The target is a bacterial nucleotidyltransferase family protein.

Target sequence: MRLSDSSSLETVAVAVGEALANHGIRAILTGGACAGIYSGGLYSSQDVDFVLEGRVDPEELDAVMVGLGFARRGNRYVHPASPFWVEFPRGPLGVGADLNVRPVSLRSSDRTTLALSPTDSCRDRLAAFFHWSDRQSLAVAVEIAHRNEVDLARIRRWSESEGHQERLEEFERELERRRRET

Starting binder: MTKLEEIKESYIRQQKRFAKERGPEFEDLLEEALTDPNSKNENVKNLISLMKFFAKKIEEFKKEQ

Predicted starting complex, target first:
Amino acid sequence: MRLSDSSSLETVAVAVGEALANHGIRAILTGGACAGIYSGGLYSSQDVDFVLEGRVDPEELDAVMVGLGFARRGNRYVHPASPFWVEFPRGPLGVGADLNVRPVSLRSSDRTTLALSPTDSCRDRLAAFFHWSDRQSLAVAVEIAHRNEVDLARIRRWSESEGHQERLEEFERELERRRRET
Amino acid sequence: MTKLEEIKESYIRQQKRFAKERGPEFEDLLEEALTDPNSKNENVKNLISLMKFFAKKIEEFKKEQ
Repeated sequence: MRLSDSSSLETVAVAVGEALANHGIRAILTGGACAGIYSGGLYSSQDVDFVLEGRVDPEELDAVMVGLGFARRGNRYVHPASPFWVEFPRGPLGVGADLNVRPVSLRSSDRTTLALSPTDSCRDRLAAFFHWSDRQSLAVAVEIAHRNEVDLARIRRWSESEGHQERLEEFERELERRRRET
Repeated sequence: MTKLEEIKESYIRQQKRFAKERGPEFEDLLEEALTDPNSKNENVKNLISLMKFFAKKIEEFKKEQ
């Protein structure tokens, strides 16, 4: 696949994820890029993060990324024609203290990648709000929950178990407000 | 690697990502919080307190095993 400076974040992320999967590398799209896709672009990120699960041969990973036109620069892969760079943080995949995170197939056009579910991407943005008072991430979490089916009961139970009931209630009020805006 | 160690490593990686998303000054605060438990910087103290709270929650998960 050829990437250009007009390729969207979603196009780049899903193309990378699919190429890795086709070579037997289990890589799960997470972080701001994943949230950007589920929020319809409300979150803007140049970092594309995939959590690697299982054993991954660094030379095999490098070969896949080079085949897509990326070059390794430290802990990042950069592409001369793309504003987005790709990073591969190690597993385990988690949201807060919860390691029971079950990825889904995120489909874009005729390609798919493993990614956080909308519920878990929403929780990931809430964790940023809970831990760092990141109100932009709160707004993104609200948009994810508005645009997608998310398990709100699971989000509530998780938030309470991690001690964030007051900030969860703020999220719930903001989501109700968002849903009334039609 | 034990389950507890996996949870702690995942948590730290998540915080590093969140700090990076906010900017290099936040990455510096996190690095100080991870390496200087006696920092006098108020923002670092707040991060240390949050990390201690999270460590306590991790211990509660251990008790449920």

Every structure and outcome here is a computed prediction, and none has been confirmed by experiment.

## Mutant 1

Q: Is binding to the target diminished by Q14H+L50H?

A: Yes, it is predicted to be diminished. In the binder's first helix, Gln14 hydrogen-bonds to the backbone of target Gly94 and Gly96, and histidine keeps only the Gly96 bond. In its third helix, His50 adds bonds to target Phe130 and His164, while binder Arg17 loses its salt bridge to target Asp124. The losses may outweigh the gains, though neither substitution can be singled out.

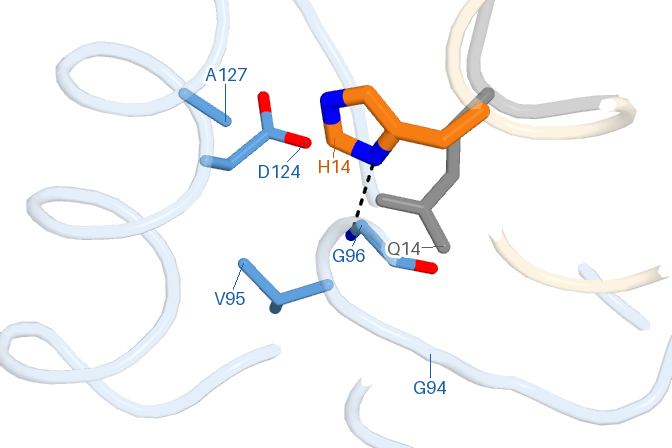
Q14H beside target Gly94, Val95 and Gly96, with the old side chain gray, the new one orange and target residues blue. These views use one predicted model apiece and draw its polar contacts as dashes; the text goes by what most predictions agree on, which may be fewer bonds.

## Mutant 2

Q: How does S10L+Q14E+F54D alter the way the binder recognises the target?

A: Predicted recognition worsens sharply, and no reliable bound arrangement emerges. The original binder residues Ser10, Gln14 and Phe54 all meet the target loop running from Pro92 to Ala97. Removing side-chain hydrogen-bond donors and replacing an aromatic ring with a charge could all disrupt that fit.

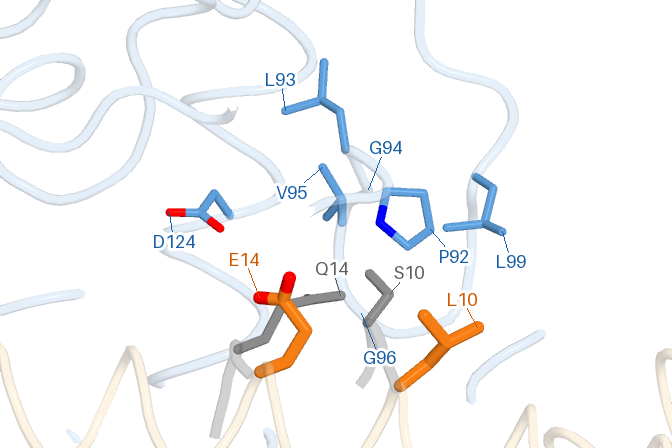
S10L and Q14E near target Pro92, Gly94 and Gly96.

## Mutant 3

Q: Would ordering L50M give me a better binder than I have now?

A: Yes, a better one by prediction, so it becomes the current lead. Binder Leu50 rests against target His131, which methionine only grazes. Elsewhere, binder Glu6, Tyr11 and Gln14 gain contacts with target Leu99, Gly96 and Gly94, respectively. Flexible methionine may let the first helix settle against this loop.

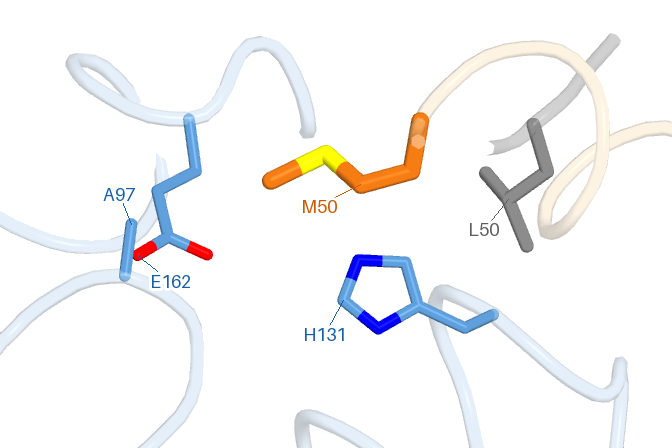
L50M with target Ala97, His131 and Glu162.

## Mutant 4

Q: Is binding gained or reduced with T2S+I7L?

A: Reduced, in the prediction. Binder position 2 makes no lasting target contact with either side chain. Binder Ile7 lies against target Ala97 and Leu99, whereas leucine keeps only Leu99, and binder Glu6 and Tyr11 also lose loop contacts. A looser hold on the loop is a plausible cause.

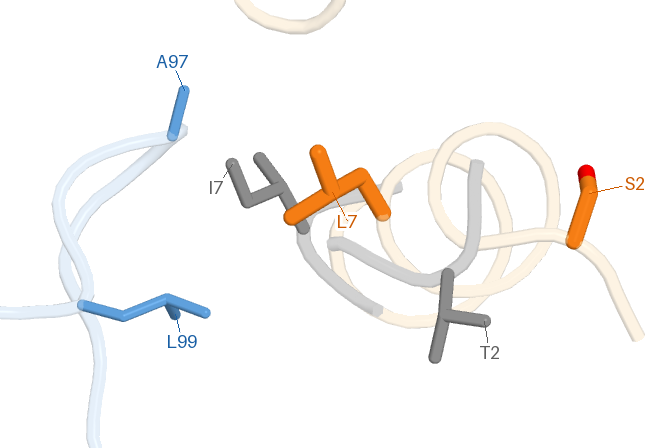
I7L and T2S, shown with target Ala97 and Leu99.

## Mutant 5

Q: Will I7L alone let the binder engage the target more strongly?

A: No, it is expected to bind less strongly. Leucine keeps isoleucine's contacts with target Ala97 and Leu99, but binder Ser10 loses its hydrogen bond to the target Pro92 backbone, and the Glu6 and Tyr11 contacts slip again. In this setting, the different branching may unsettle neighbouring residues.

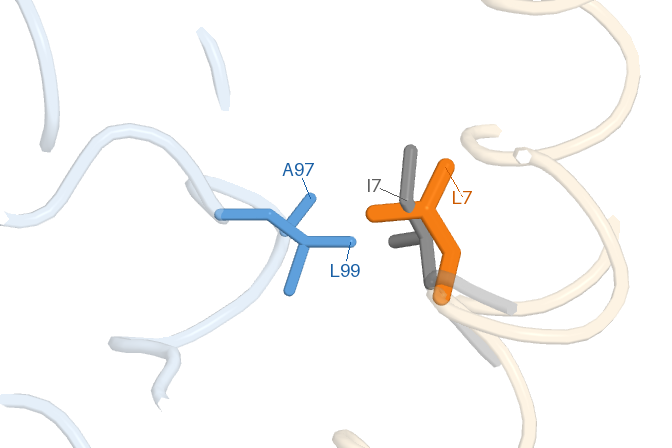
I7L beside target Ala97 and Leu99.

## Mutant 6

Q: Does N38D leave the binder binding better or worse than the current lead?

A: Worse, as modelled. Position 38 sits in a binder loop, and neither residue there holds a target contact. Binder Glu6 loses touch with target Pro92 and Leu99, but the contacts do not reveal why.

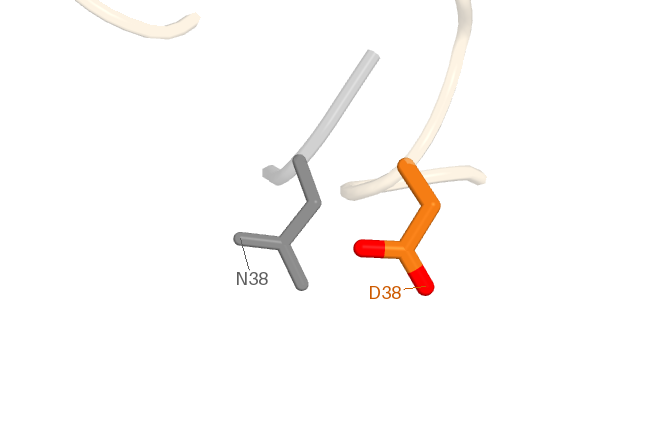
N38D, with the old binder overlaid on the new pose and no target residue near enough to draw.

## Mutant 7

Q: Is binding diminished in the I7L+Q15A+P24S mutant?

A: No, predicted binding is enhanced, and all three substitutions enter the current lead. Binder Leu7 still meets target Ala97 and Leu99, Ala15 gives up glutamine's hydrogen bond to target Trp132, and Ser24 lies away from the interface. The binder shifts, bringing its Arg13 against target Pro89 and into a bond with the Pro92 backbone. Since I7L alone fares worse, the gain presumably needs one or both companions.

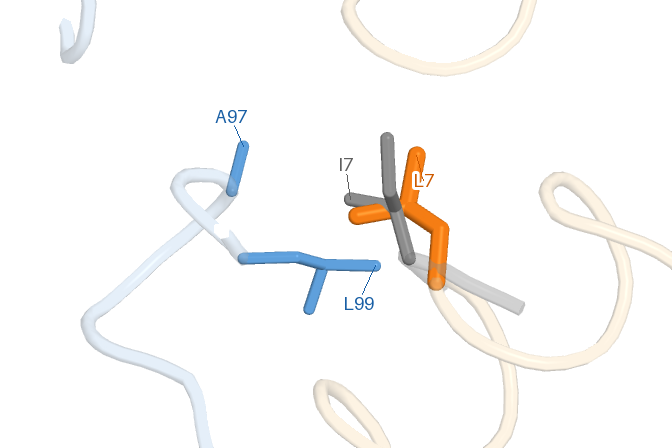
I7L with target Ala97 and Leu99.

## Mutant 8

Q: How does K20L+R22E change recognition of the target?

A: Recognition is predicted to worsen. Binder Lys20 forms salt bridges with target Asp47 and Glu87, which leucine cannot make. Binder Glu22 keeps arginine's contact with target Trp132 but places a negative charge near target Asp134. Both substitutions seem poorly matched to these acidic surroundings.

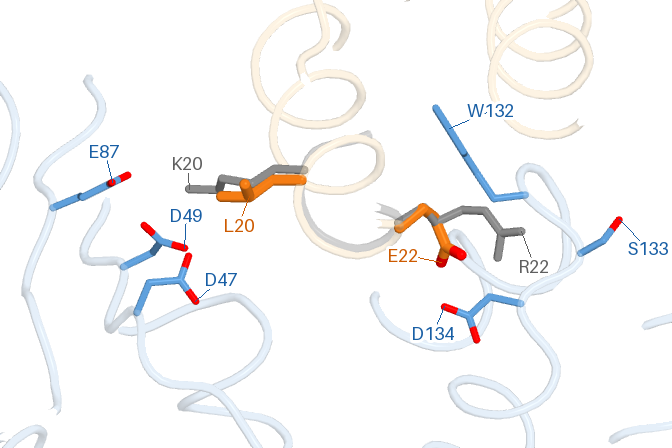
K20L and R22E with target Asp47, Glu87, Trp132 and Asp134.

## Mutant 9

Q: Would L29Y be a better binder to order than the current lead?

A: No, it is predicted to be far worse. Leu29, in the binder's second helix, touches target Trp132, and so does tyrosine. The contacts leave the drop unexplained, although a larger, more polar ring may fit badly here.

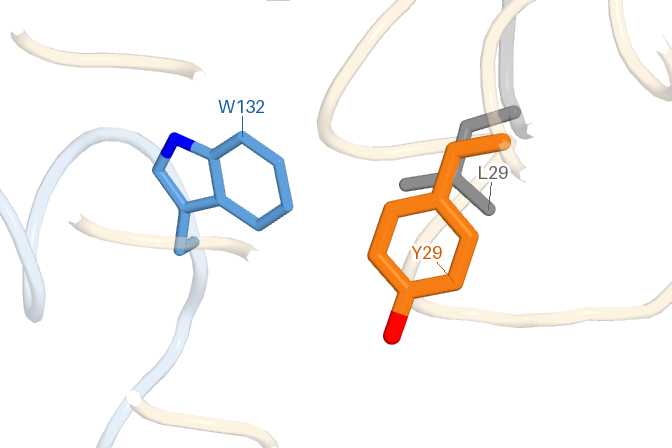
L29Y beside target Trp132.

## Mutant 10

Q: Does S10N+N43F gain or lose binding?

A: It loses a great deal of predicted binding. Binder Ser10 only skims the target loop, whereas asparagine bonds to the backbone of target Gly96. Binder Phe43 meets target Trp132 more fully than asparagine does. However, binder Arg13, Gln14 and Asn46 lose contacts with target Pro89, Val95 and Trp132, respectively, so the added bulk may displace useful interactions.

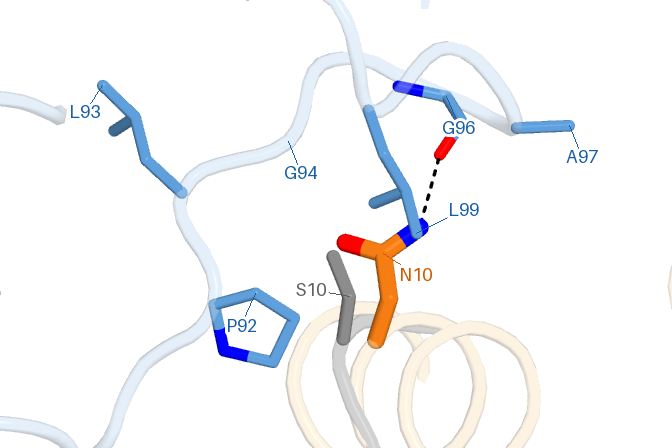
S10N near target Pro92, Gly96 and Leu99.

## Mutant 11

Q: Will E6K+E9K+E21S make the binder hold the target more strongly?

A: No, less strongly, according to the prediction. The binder's new lysines stay by target Pro92, much like the glutamates they replace. Binder Ser21, however, cannot keep glutamate's salt bridge to target Arg125. That is the clearest loss, though the charge reversals could contribute.

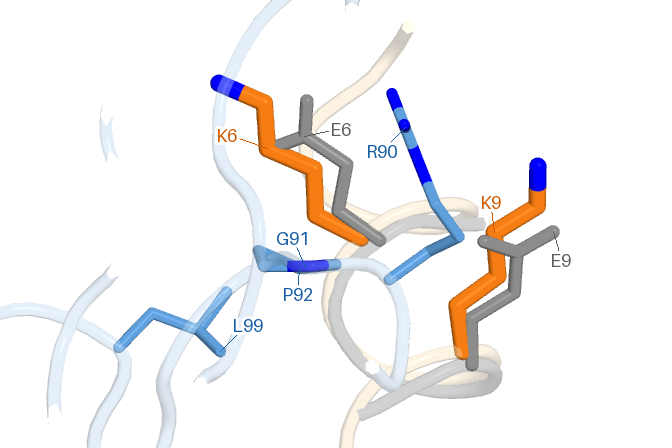
E6K and E9K near target Arg90, Gly91 and Pro92.

## Mutant 12

Q: Is binding better or worse with Q14V+A15V than with the current lead?

A: Far worse, by computation. Binder Val14 touches target Gly96 but lacks glutamine's backbone hydrogen bond and its contact with target Val95. Binder Val15 loses alanine's light touch on target Trp132. Valine's side chain cannot hydrogen-bond and suits helices poorly, and either property could matter.

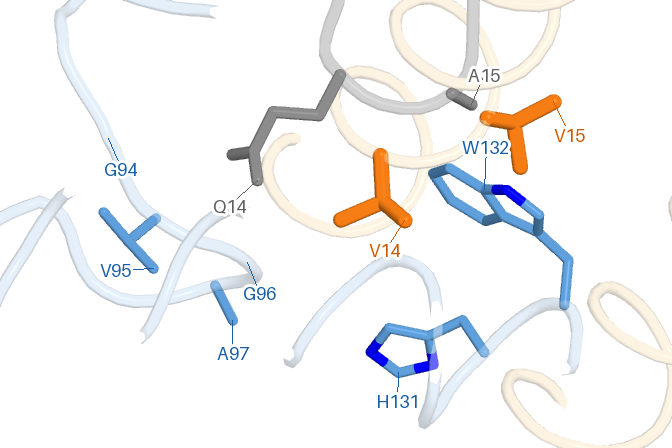
Q14V and A15V with target Val95, Gly96 and Trp132.

## Mutant 13

Q: Does M1F+E21D diminish binding?

A: Yes, modelled binding is diminished. Binder position 1 stays clear of the target either way. Binder Asp21 keeps the negative charge but only brushes target Arg125, and the salt bridge disappears. This suggests that reach matters as well as charge.

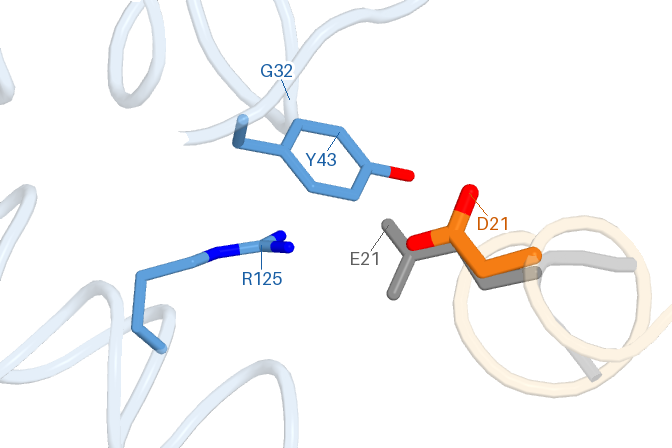
E21D near target Tyr43 and Arg125.

## Mutant 14

Q: What does E25K do to recognition of the target?

A: Predicted recognition is essentially unchanged, and the current lead stays. Position 25 lies in a binder loop with no persistent target contact, which probably explains why it tolerates a charge reversal.

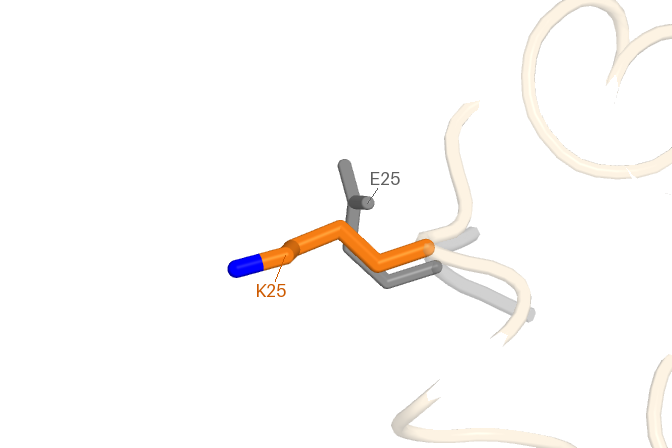
E25K, with no target residue near enough to draw.

## Mutant 15

Q: If I order R17E+N38D, do I get a better binder?

A: Yes, the prediction is for a better binder, and both substitutions join the current lead. Binder Arg17 pairs with target Asp124 but sits near positive Arg125. Glutamate instead rests against target Pro89, close to acidic Asp49 and Glu87, so charge matching offers no simple explanation. Binder Asp38 remains off the interface. The gain may come from binder Ser10 regaining its bond to the target Pro92 backbone and Gln14 meeting target Gly94. N38D alone hurts an earlier lead, which hints at R17E without isolating it.

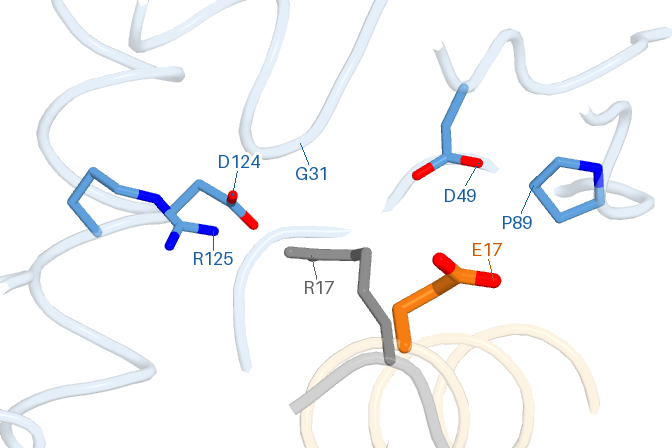
R17E among target Asp49, Pro89, Asp124 and Arg125.

## Mutant 16

Q: With M50Y, is binding gained or reduced?

A: It is predicted to be reduced. Both side chains lie against target His131 and Trp132, but with tyrosine, binder Tyr11 loses its bond to the target Ala97 backbone and binder Ser10 leaves target Leu99. New bonds to target Gly94 apparently do not compensate. The rigid ring may change how the first helix sits.

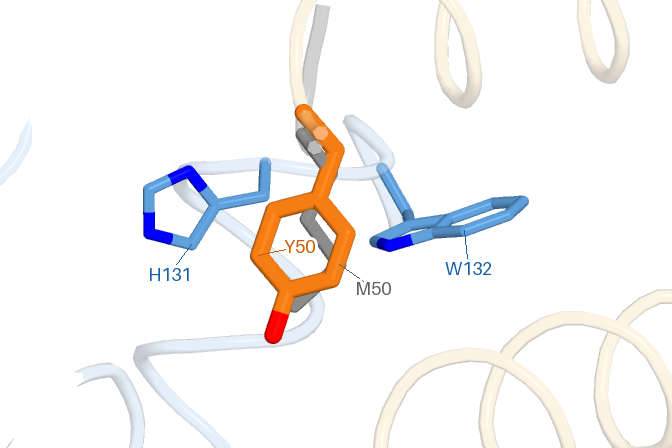
M50Y beside target His131 and Trp132.

## Mutant 17

Q: Will E17D+F53I let the binder engage the target more strongly?

A: No, far less strongly in the model. Binder Asp17 scarcely reaches target Pro89, where glutamate rests. Binder Phe53 spans target Ala97, His131 and Glu162, while isoleucine keeps only His131. Both smaller side chains give up contact, and binder Gln14 also fits the loop less closely, so the cost may be shared.

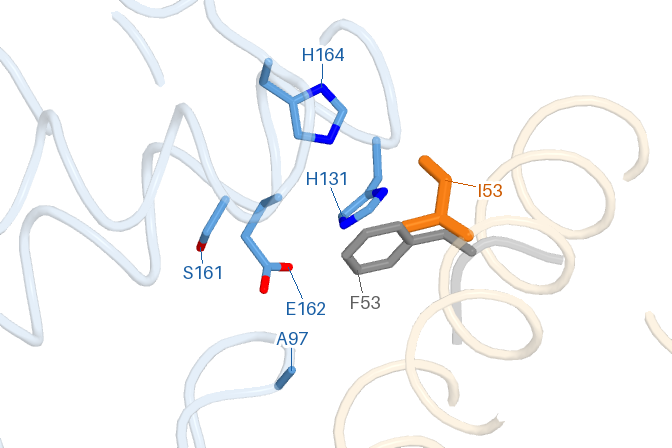
F53I with target Ala97, His131 and Glu162.

## Mutant 18

Q: Does S10Y+Q14T+E21Y leave binding better or worse than in the current lead?

A: Predicted binding is far worse. Binder Tyr10 bonds to the target backbone from Gly94 to Gly96, but serine's bond to target Pro92 goes, and Thr14 keeps none of glutamine's contacts. Binder Tyr21 trades the salt bridge with target Arg125 for a hydrogen bond. The new contacts seem a poor exchange for those lost.

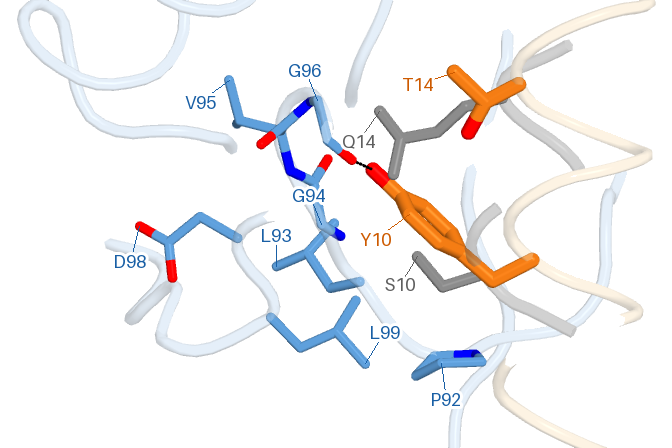
S10Y and Q14T along the target loop from Pro92 to Leu99.

## What the target wants

The best design is mutant 15, which carries I7L+Q15A+R17E+P24S+N38D+L50M. It is predicted to bind far better than the starting binder, with a confidently modelled interface.

Final binder: MTKLEELKESYIRQAKEFAKERGSEFEDLLEEALTDPDSKNENVKNLISMMKFFAKKIEEFKKEQ

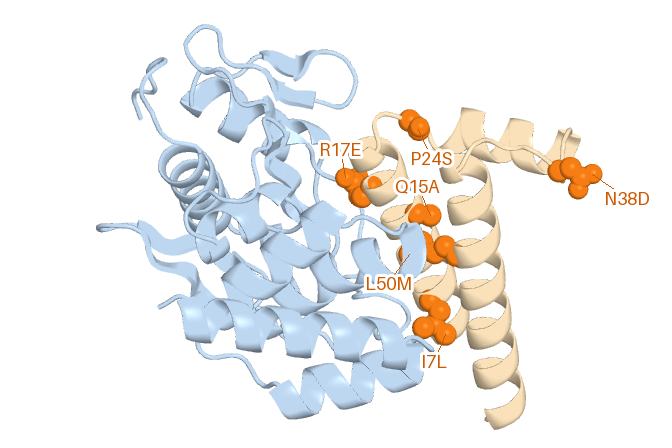
The final complex, with the target pale blue, the binder pale orange and side chains that differ from the start as orange spheres.

Along the target loop from Pro89 to Leu99, the predictions favor binder side chains that hydrogen-bond to backbone: a small Ser10, Tyr11, Arg13 and Gln14. Every mutant that replaces Ser10 or Gln14 fares worse, though always alongside other substitutions. Binder Leu7 and Phe54 add nonpolar contact here, and Glu17 reaches target Pro89.

Around target His131 and Trp132, the predictions favor a hydrophobic surface of binder Phe18, Leu29, Leu47, Met50 and Phe53. Flexible methionine does best among the residues tried at position 50, and tyrosine is disfavored at both 29 and 50.

They also favor long, complementary charges: binder Lys20 against target Asp47, Asp49 and Glu87, binder Glu21 against target Arg125, and binder Arg22 against target Asp134. Shortening, neutralising or reversing these appears best avoided, as does adding bulk merely to make new contacts. Context matters too, since I7L and N38D each lower predicted binding alone yet belong to the best design.